Our target was calpastatin, from bacteria.

Target sequence: MKDAYNLQRFVDAQQPLFQQVLTELEAGQKRSHWMWFVFPQIQGLGRSDTARHYAITDLDEARAYLQHPVLGPRLEQCAAIIAPQVERSARQIFSSPDDMKLHSSMTLFSIAAPERPVFQKVLDTFFGGERDAMTVNLLSR

Starting binder sequence: SERELEERFRELMRAYRRLIDDLEEGKATIESIEALREEMRELLERIRERLKEAPSPRLIWMKLKLEDRIDYLELQLEKMRQQ

Folding the sequences together gives this model.
């Protein structure tokens, strides 16, 4: 099947460091630069070349991401690792501004796949169960 | 110089941390966010110009950090102006 969204960009970015991503998430402290392509956000939240390169264009791309045989399981795994970490805030784990990228990303994927509870669980743990208003607004366009 | 750029970068990262604390406490003003964003944009421009002359892993790292934080500050301004 053709990769209509070029999801390969995420696979390529993740491949050299995904084990390190897991190690950092399990330790409850992000230490290296991977947020853009491990917890992707809807387009429109950043203007940098990096932000635009890894932006998800719409709900169809978000759903394709979750159906991807590598990317979907990886995102669910990452979310599952942090969802029970109730002793720490998102800011303590990710620092600013990556804590807010987590909020935006988990909002996007909770809307894209409400049948997968782990994304809402992350929102419950770190954000009072609330969706990121900017992401919701950008998706309604 | 790269050392001068790095010293300025460290100043702005500390200022950013303080501003984020102020945001969480409800003390941040639109003016304070705009001021830091502009200081970061100025440094980012200097780093981009220096990178045109020669590659530097450290300058690239600082560039990415500034871009990310500028994007976040712009989002905060948008949220506050809608209120």
């Amino acid at each position: 099947m053709k990769d209509a969204y070029n999801l390969q960009r995420f696979v390529d970015a993740q491949q050299p460091l995904f084990q390190q991503v897991l190690t950092e998430l399990e330790a409850g402290q992000k230490r290296s630069h991977w947020m853009w392509f491990v917890f992707p956000q809807i387009q429109g939240l950043g203007r940098s070349d990096t932000a635009r390169h890894y932006a998800i264009t719409d709900l169809d791309e978000a759903r394709a991401y979750l159906q991807h045989p590598v990317l979907g399981p990886r995102l669910e795994q990452c979310a599952a690792i942090i969802a029970p970490q109730v002793e720490r805030s998102a800011r303590q784990i990710f620092s600013s501004p990556d804590d807010m990228k987590l909020h935006s990303s988990m909002t996007l994927f909770s809307i894209a796949a409400p049948e997968r509870p782990v994304f809402q669980k992350v929102l419950d743990t770190f954000f009072g169960g609330e969706r990121d208003a900017m992401t919701v607004n950008l998706l309604s366009r | 110089s790269e050392r001068e750029l790095e010293e300025r970068f460290r100043e702005l990262m500390r200022a950013y941390r303080r501003l984020i604390d102020d945001l969480e406490e409800g003390k941040a003003t639109i003016e304070s966010i705009e001021a830091l964003r502009e200081e970061m944009r100025e440094l980012l421009e200097r780093i981009r110009e220096r990178l045109k002359e020669a590659p530097s892993p450290r300058l690239i790292w600082m560039k990415l950090k500034l871009e990310d934080r500028i994007d976040y500050l712009e989002l905060q301004l948008e949220k506050m102006r809608q209120q």

Every structure and binding outcome here was estimated by computation, and none was measured.

With Ile20 swapped to Leu, the binder was expected to bind less tightly. Ile20, on the binder's first helix, rested against the target's Arg91 and Ser96, and leucine reached the same partners. Farther away, though, the binder's Lys79 lost touch with the target's Met134. Perhaps the different branching shifted how the binder sat, but the local contacts offered no explanation.

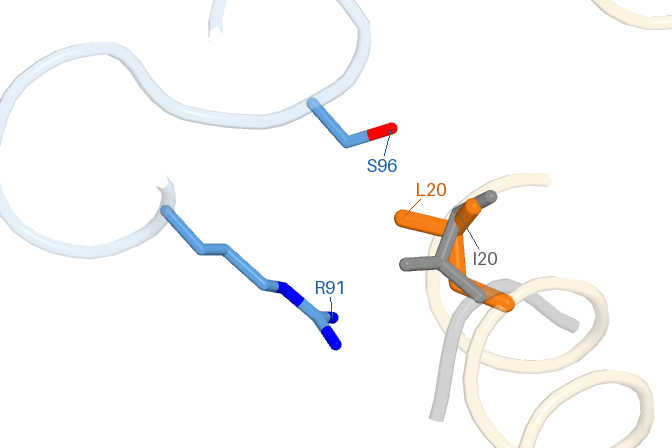
Ile20 to Leu beside the target's Arg91 and Ser96, with the old side chain gray, the new one orange and target residues blue. Each close-up shows one of several predicted models, with close polar atoms joined by dashes; only those that persist from model to model count as bonds in the text.

Swapped into the working design, Leu75 to Phe severely impaired predicted binding. Leu75, on the third helix, nestled against the target's Leu45 and Met134, a natural hydrophobic match. The mutant could not be placed on the target with confidence. Phenylalanine is hydrophobic too, so I suspect its larger, rigid ring was the problem.

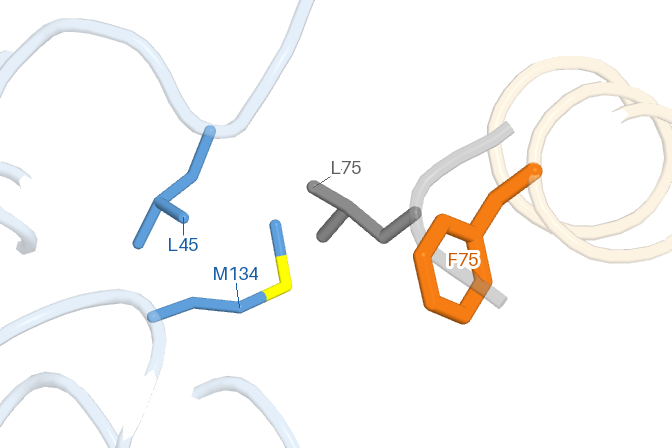
Leu75 to Phe, with the target's Leu45 and Met134.

The way I read the prediction, Glu24 to Arg was a loss for binding. This first-helix glutamate formed a salt bridge with the target's Arg91, though it also lay near the target's negatively charged Asp99. Arginine gave up the bridge and put one positive charge beside another, which probably outweighed any relief near Asp99.

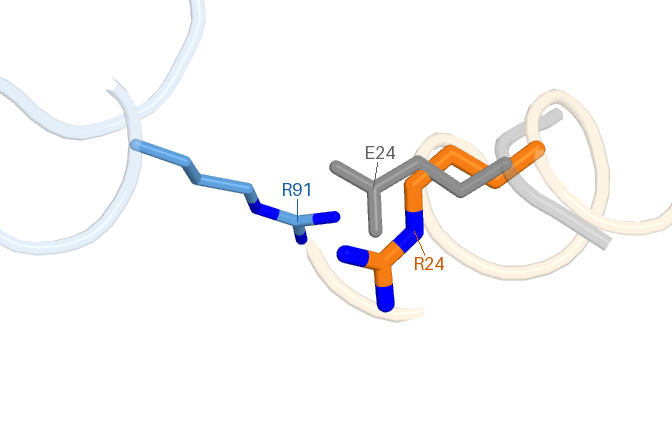
Glu24 to Arg, with the target's Arg91.

The Glu78 to Thr mutant was predicted to bind the target about as well. Glu78, on the third helix, only grazed the target's Met134, and the shorter threonine made no lasting contact. There was apparently little to lose here in this design, and the glutamate stayed.

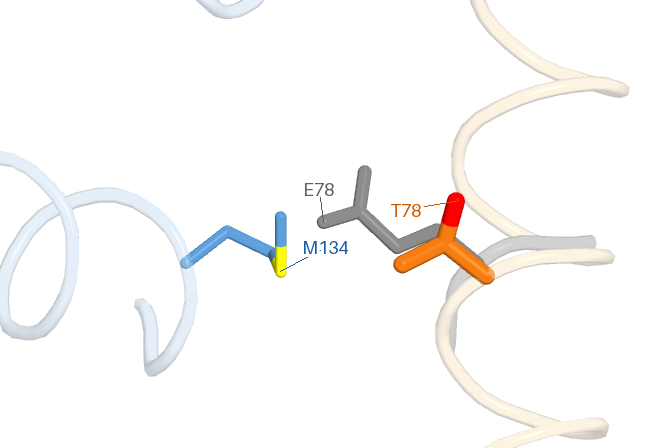
Glu78 to Thr, with the target's Met134.

With Tyr16 to His, the modelled complex seemed more loosely bound. From the first helix, the tyrosine both leaned on and hydrogen-bonded to Ser96, in a loop of the target. Histidine kept no steady hold on the target. It can form hydrogen bonds, but it is shorter and may simply have fallen short of the serine.

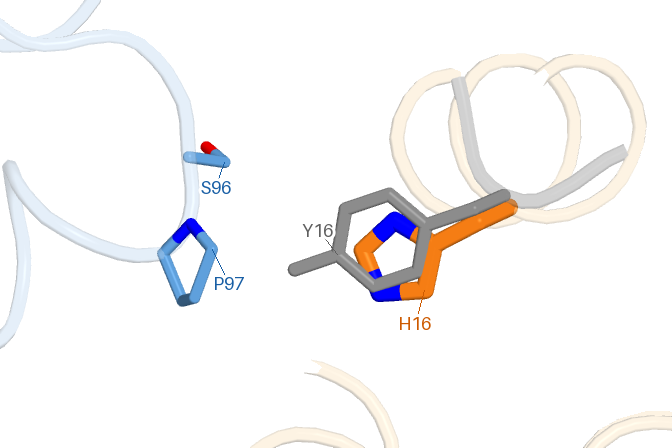
Tyr16 to His, with the target's Ser96 and Pro97.

In the calculations, Tyr16 to Ala appeared to compromise binding badly. Alanine removed both the ring and the hydroxyl that had engaged the target's Ser96, and no reliable bound arrangement emerged. I took this to mean that the tyrosine helped seat the whole binder, and that a methyl group substituted even less well than histidine.

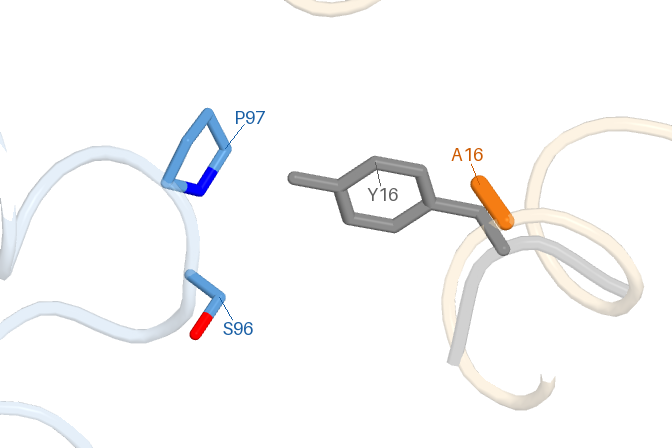
Tyr16 to Ala, with the target's Ser96 and Pro97.

With Asp68 to Ile, the binder was expected to bind far less tightly. Asp68, on the third helix, lay against the target's Trp36 and Pro97 and formed a salt bridge with its Lys101, despite the like charge of nearby target Asp98. The mutant's position on the target was uncertain. Those rings might seem to invite a hydrophobic residue, but isoleucine cannot pair with the lysine, and that was a likely cost.

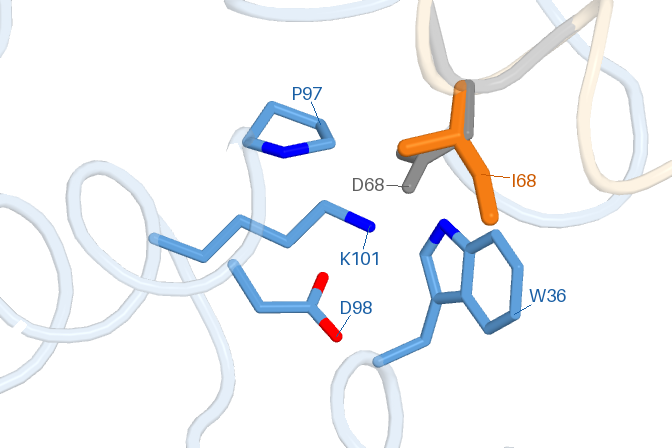
Asp68 to Ile, laid onto the earlier design's pose, with the target's Trp36, Pro97, Asp98 and Lys101.

Introduced into the working design, Lys65 to Leu weakened predicted binding. This third-helix lysine lay against His33, in a target loop, and so did the leucine. The binder's Asp71 even picked up packing against the target's Arg47. The contacts did not account for the decline, though a purely hydrophobic side chain evidently brought no advantage beside this histidine.

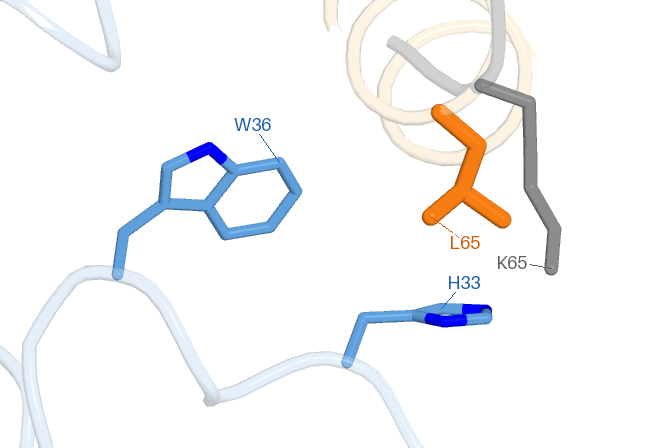
Lys65 to Leu, with the target's His33 and Trp36.

As I saw it, Arg17 to Tyr was a predicted loss for binding. Arg17 sat on the first helix at the fringe of the interface, just brushing the target's Arg91, while the tyrosine just brushed its Ser96. Neither made a substantial contact, so the reason remained unclear.

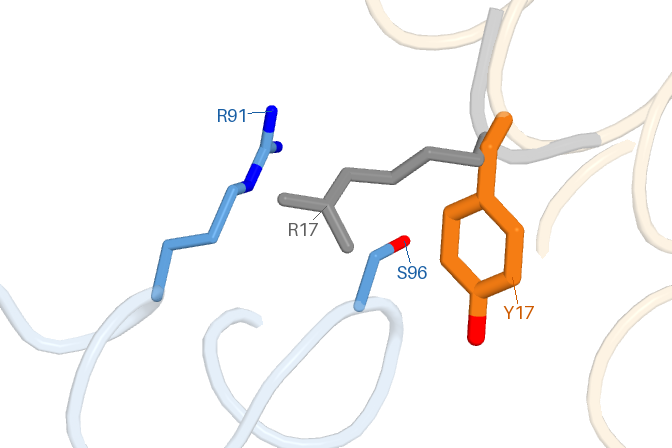
Arg17 to Tyr, with the target's Arg91 and Ser96.

The Tyr16 to Leu mutant was computed to bind the target worse. Leucine kept none of tyrosine's grip on the target's Ser96, and the changes spread along the third helix. The binder's Arg69 lost its hydrogen bond to the Ser96 backbone and came near the target's like-charged Lys101. The binder's Leu75 and Lys79 slipped off the target's Leu45 and Met134, respectively, although its Asp71 gained a hydrogen bond to target Ser48. Taken with histidine and alanine, this suggested that position 16 needed tyrosine's combination of reach, ring and hydroxyl.

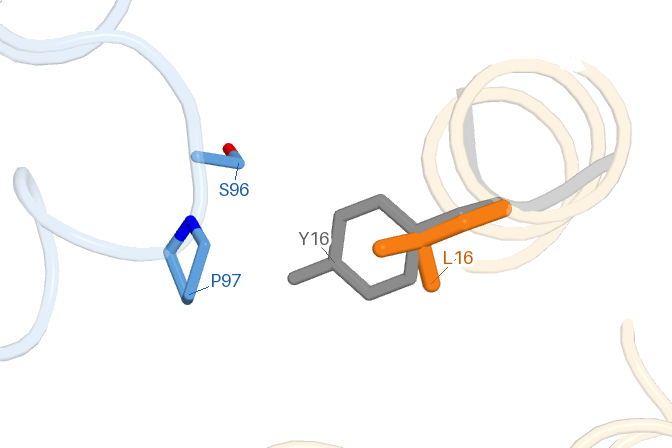
Tyr16 to Leu, with the target's Ser96 and Pro97.

With Leu75 to Lys, the predicted complex seemed much more loosely bound. The swap brought a charged group to the spot where leucine had met the target's Leu45 and Met134, and the model no longer settled on a convincing pose. Burying a charge there would presumably be costly. Since phenylalanine had also fared badly, the patch seemed selective for both shape and hydrophobic character.

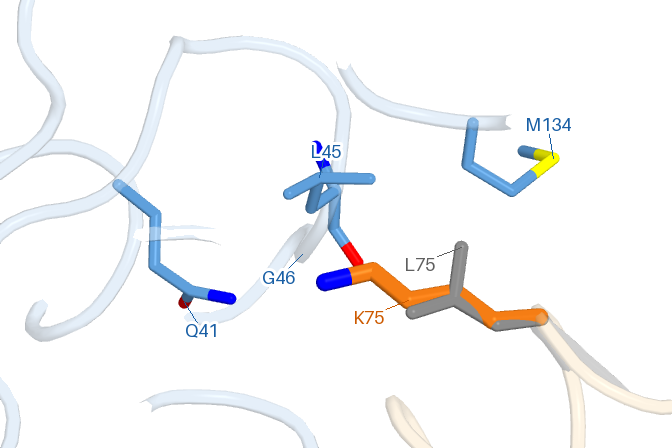
Leu75 to Lys, laid onto the earlier design's pose, with the target's Gln41, Leu45, Gly46 and Met134.

According to the modelling, Asp68 to Met appeared to undermine binding severely. Again there was no trustworthy pose from which to read new contacts. Methionine is flexible and unbranched, so isoleucine's shape alone was unlikely to explain the earlier result. Both swaps removed the small, negatively charged partner of the target's Lys101, which seemed the simpler explanation.

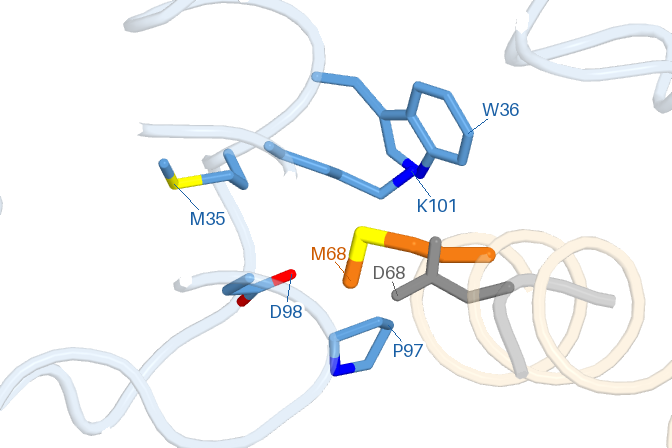
Asp68 to Met, with the target's Met35, Trp36, Pro97, Asp98 and Lys101.

With Lys65 to Asp, the binder was expected to bind more tightly. Aspartate kept the packing against the target's His33 and added a hydrogen bond to it. Elsewhere, the binder's Asp68 gained a hydrogen bond to the target's Trp36, and its Glu78 formed a salt bridge with the target's Arg47. A short carboxylate can accept a hydrogen bond from histidine, as neither lysine's charged amine nor leucine can, and that may have helped settle the third helix. This mutant became the working design.

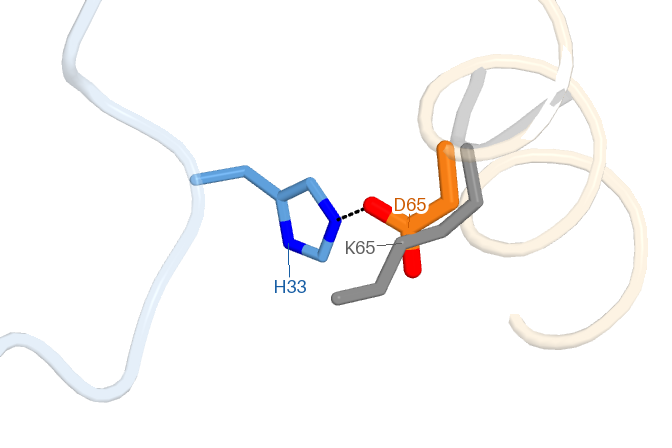
Lys65 to Asp, with the target's His33.

Swapped into that new working design, Ile20 to Lys sharply impaired predicted binding. Isoleucine had been lying against the target's Arg91 and Ser96, whereas the mutant found no dependable placement. A positive charge so near Arg91 was plausibly repelled. With leucine's milder setback in mind, I inferred a preference for an uncharged side chain of isoleucine's particular shape.

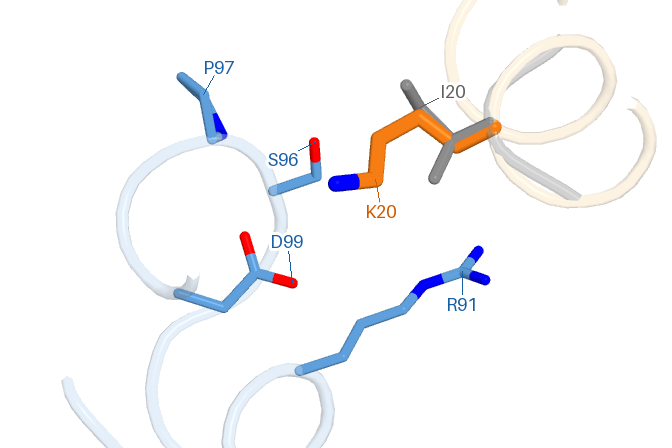
Ile20 to Lys, laid onto the earlier design's pose, with the target's Arg91, Ser96, Pro97 and Asp99.

The way I read the prediction, Trp61 to Ser was a gain for binding. In the working design, this third-helix tryptophan lay against the target's His33. Serine hardly reached the histidine, but the binder's Leu64, a turn along the helix, now packed against it. Removing the bulky ring may have let His33 settle closer to the helix. The swap was carried forward alongside Asp65.

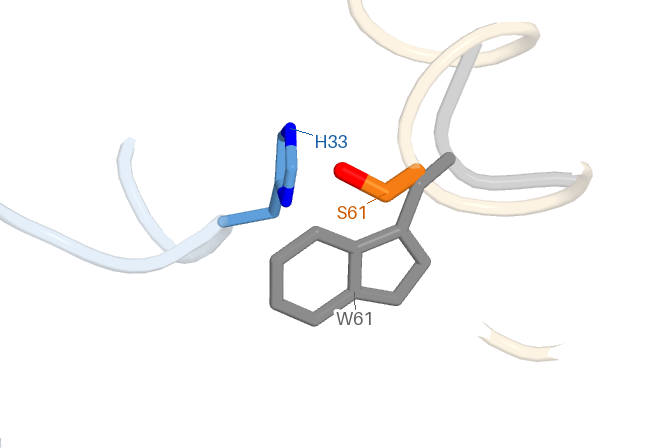
Trp61 to Ser, with the target's His33.

The Asp65 to Tyr mutant was predicted to bind the target far worse. Tyrosine still touched the target's His33, but aspartate's hydrogen bond was gone, and a new one from the binder's Ser61 to that histidine did not make up for it. Lysine, leucine and tyrosine had all offered packing without the bond, so the short acceptor seemed to be what suited this position. Asp65 stayed.

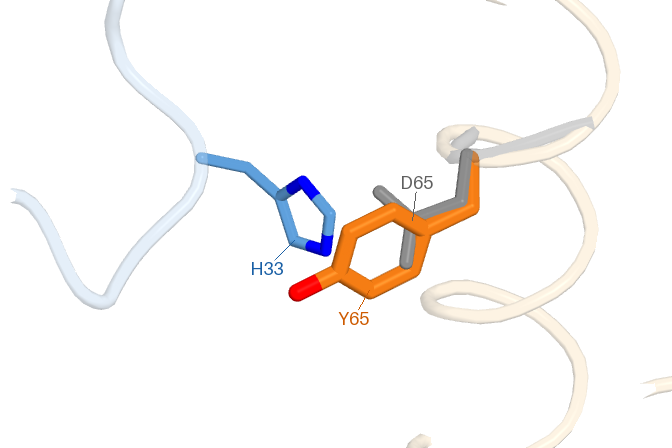
Asp65 to Tyr, with the target's His33.

The best design overall therefore carried Lys65 to Asp and Trp61 to Ser. It was predicted to bind far better than the starting binder, and its interface was modelled with confidence.

Final binder sequence: SERELEERFRELMRAYRRLIDDLEEGKATIESIEALREEMRELLERIRERLKEAPSPRLISMKLDLEDRIDYLELQLEKMRQQ

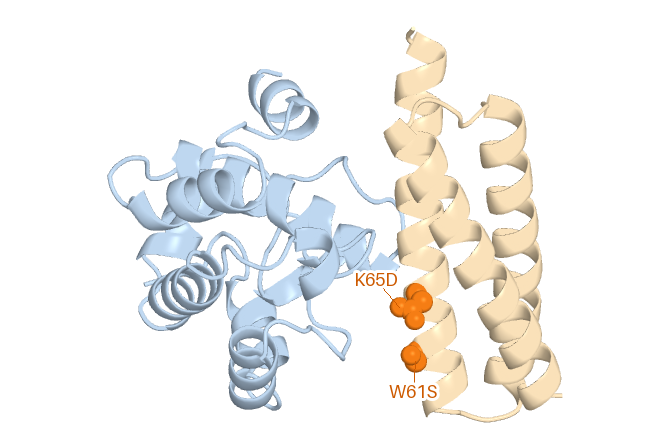
The whole final complex, with the target pale blue, the binder pale orange and the side chains that differ from the start as orange spheres.

So what did this target want from a binder? On the first helix, the predictions favored Tyr16 reaching the target's Ser96, isoleucine at 20 beside that serine, and an acidic residue at 24 facing the target's Arg91. On the third helix, they favored aspartate at 68, engaging the target's Lys101 and Trp36, and leucine at 75, fitted against its Leu45 and Met134. Around the target's His33, they favored a short hydrogen-bond acceptor at 65 and a small residue at 61, with the binder's Leu64 supplying the packing.

Other binder residues supported the final interface but were never swapped, so their preferences remained untested. Arg69 bonded to the backbone of target Ser96, Asp71 bonded to the backbone of target Arg47 and Ser48, and Tyr72 lay against target Pro97 and Met100. The binder's Glu78 also ended up paired with Arg47, though it had seemed dispensable before that bridge formed.

The predictions argued against positive charge at binder positions 20 and 24, shorter replacements for Tyr16, tyrosine at 17, hydrophobic or aromatic replacements for the aspartates at 65 and 68, and a ring or a charge at 75. Added bulk never improved predicted binding in these mutants, and both gains came from smaller, polar side chains near the target's His33.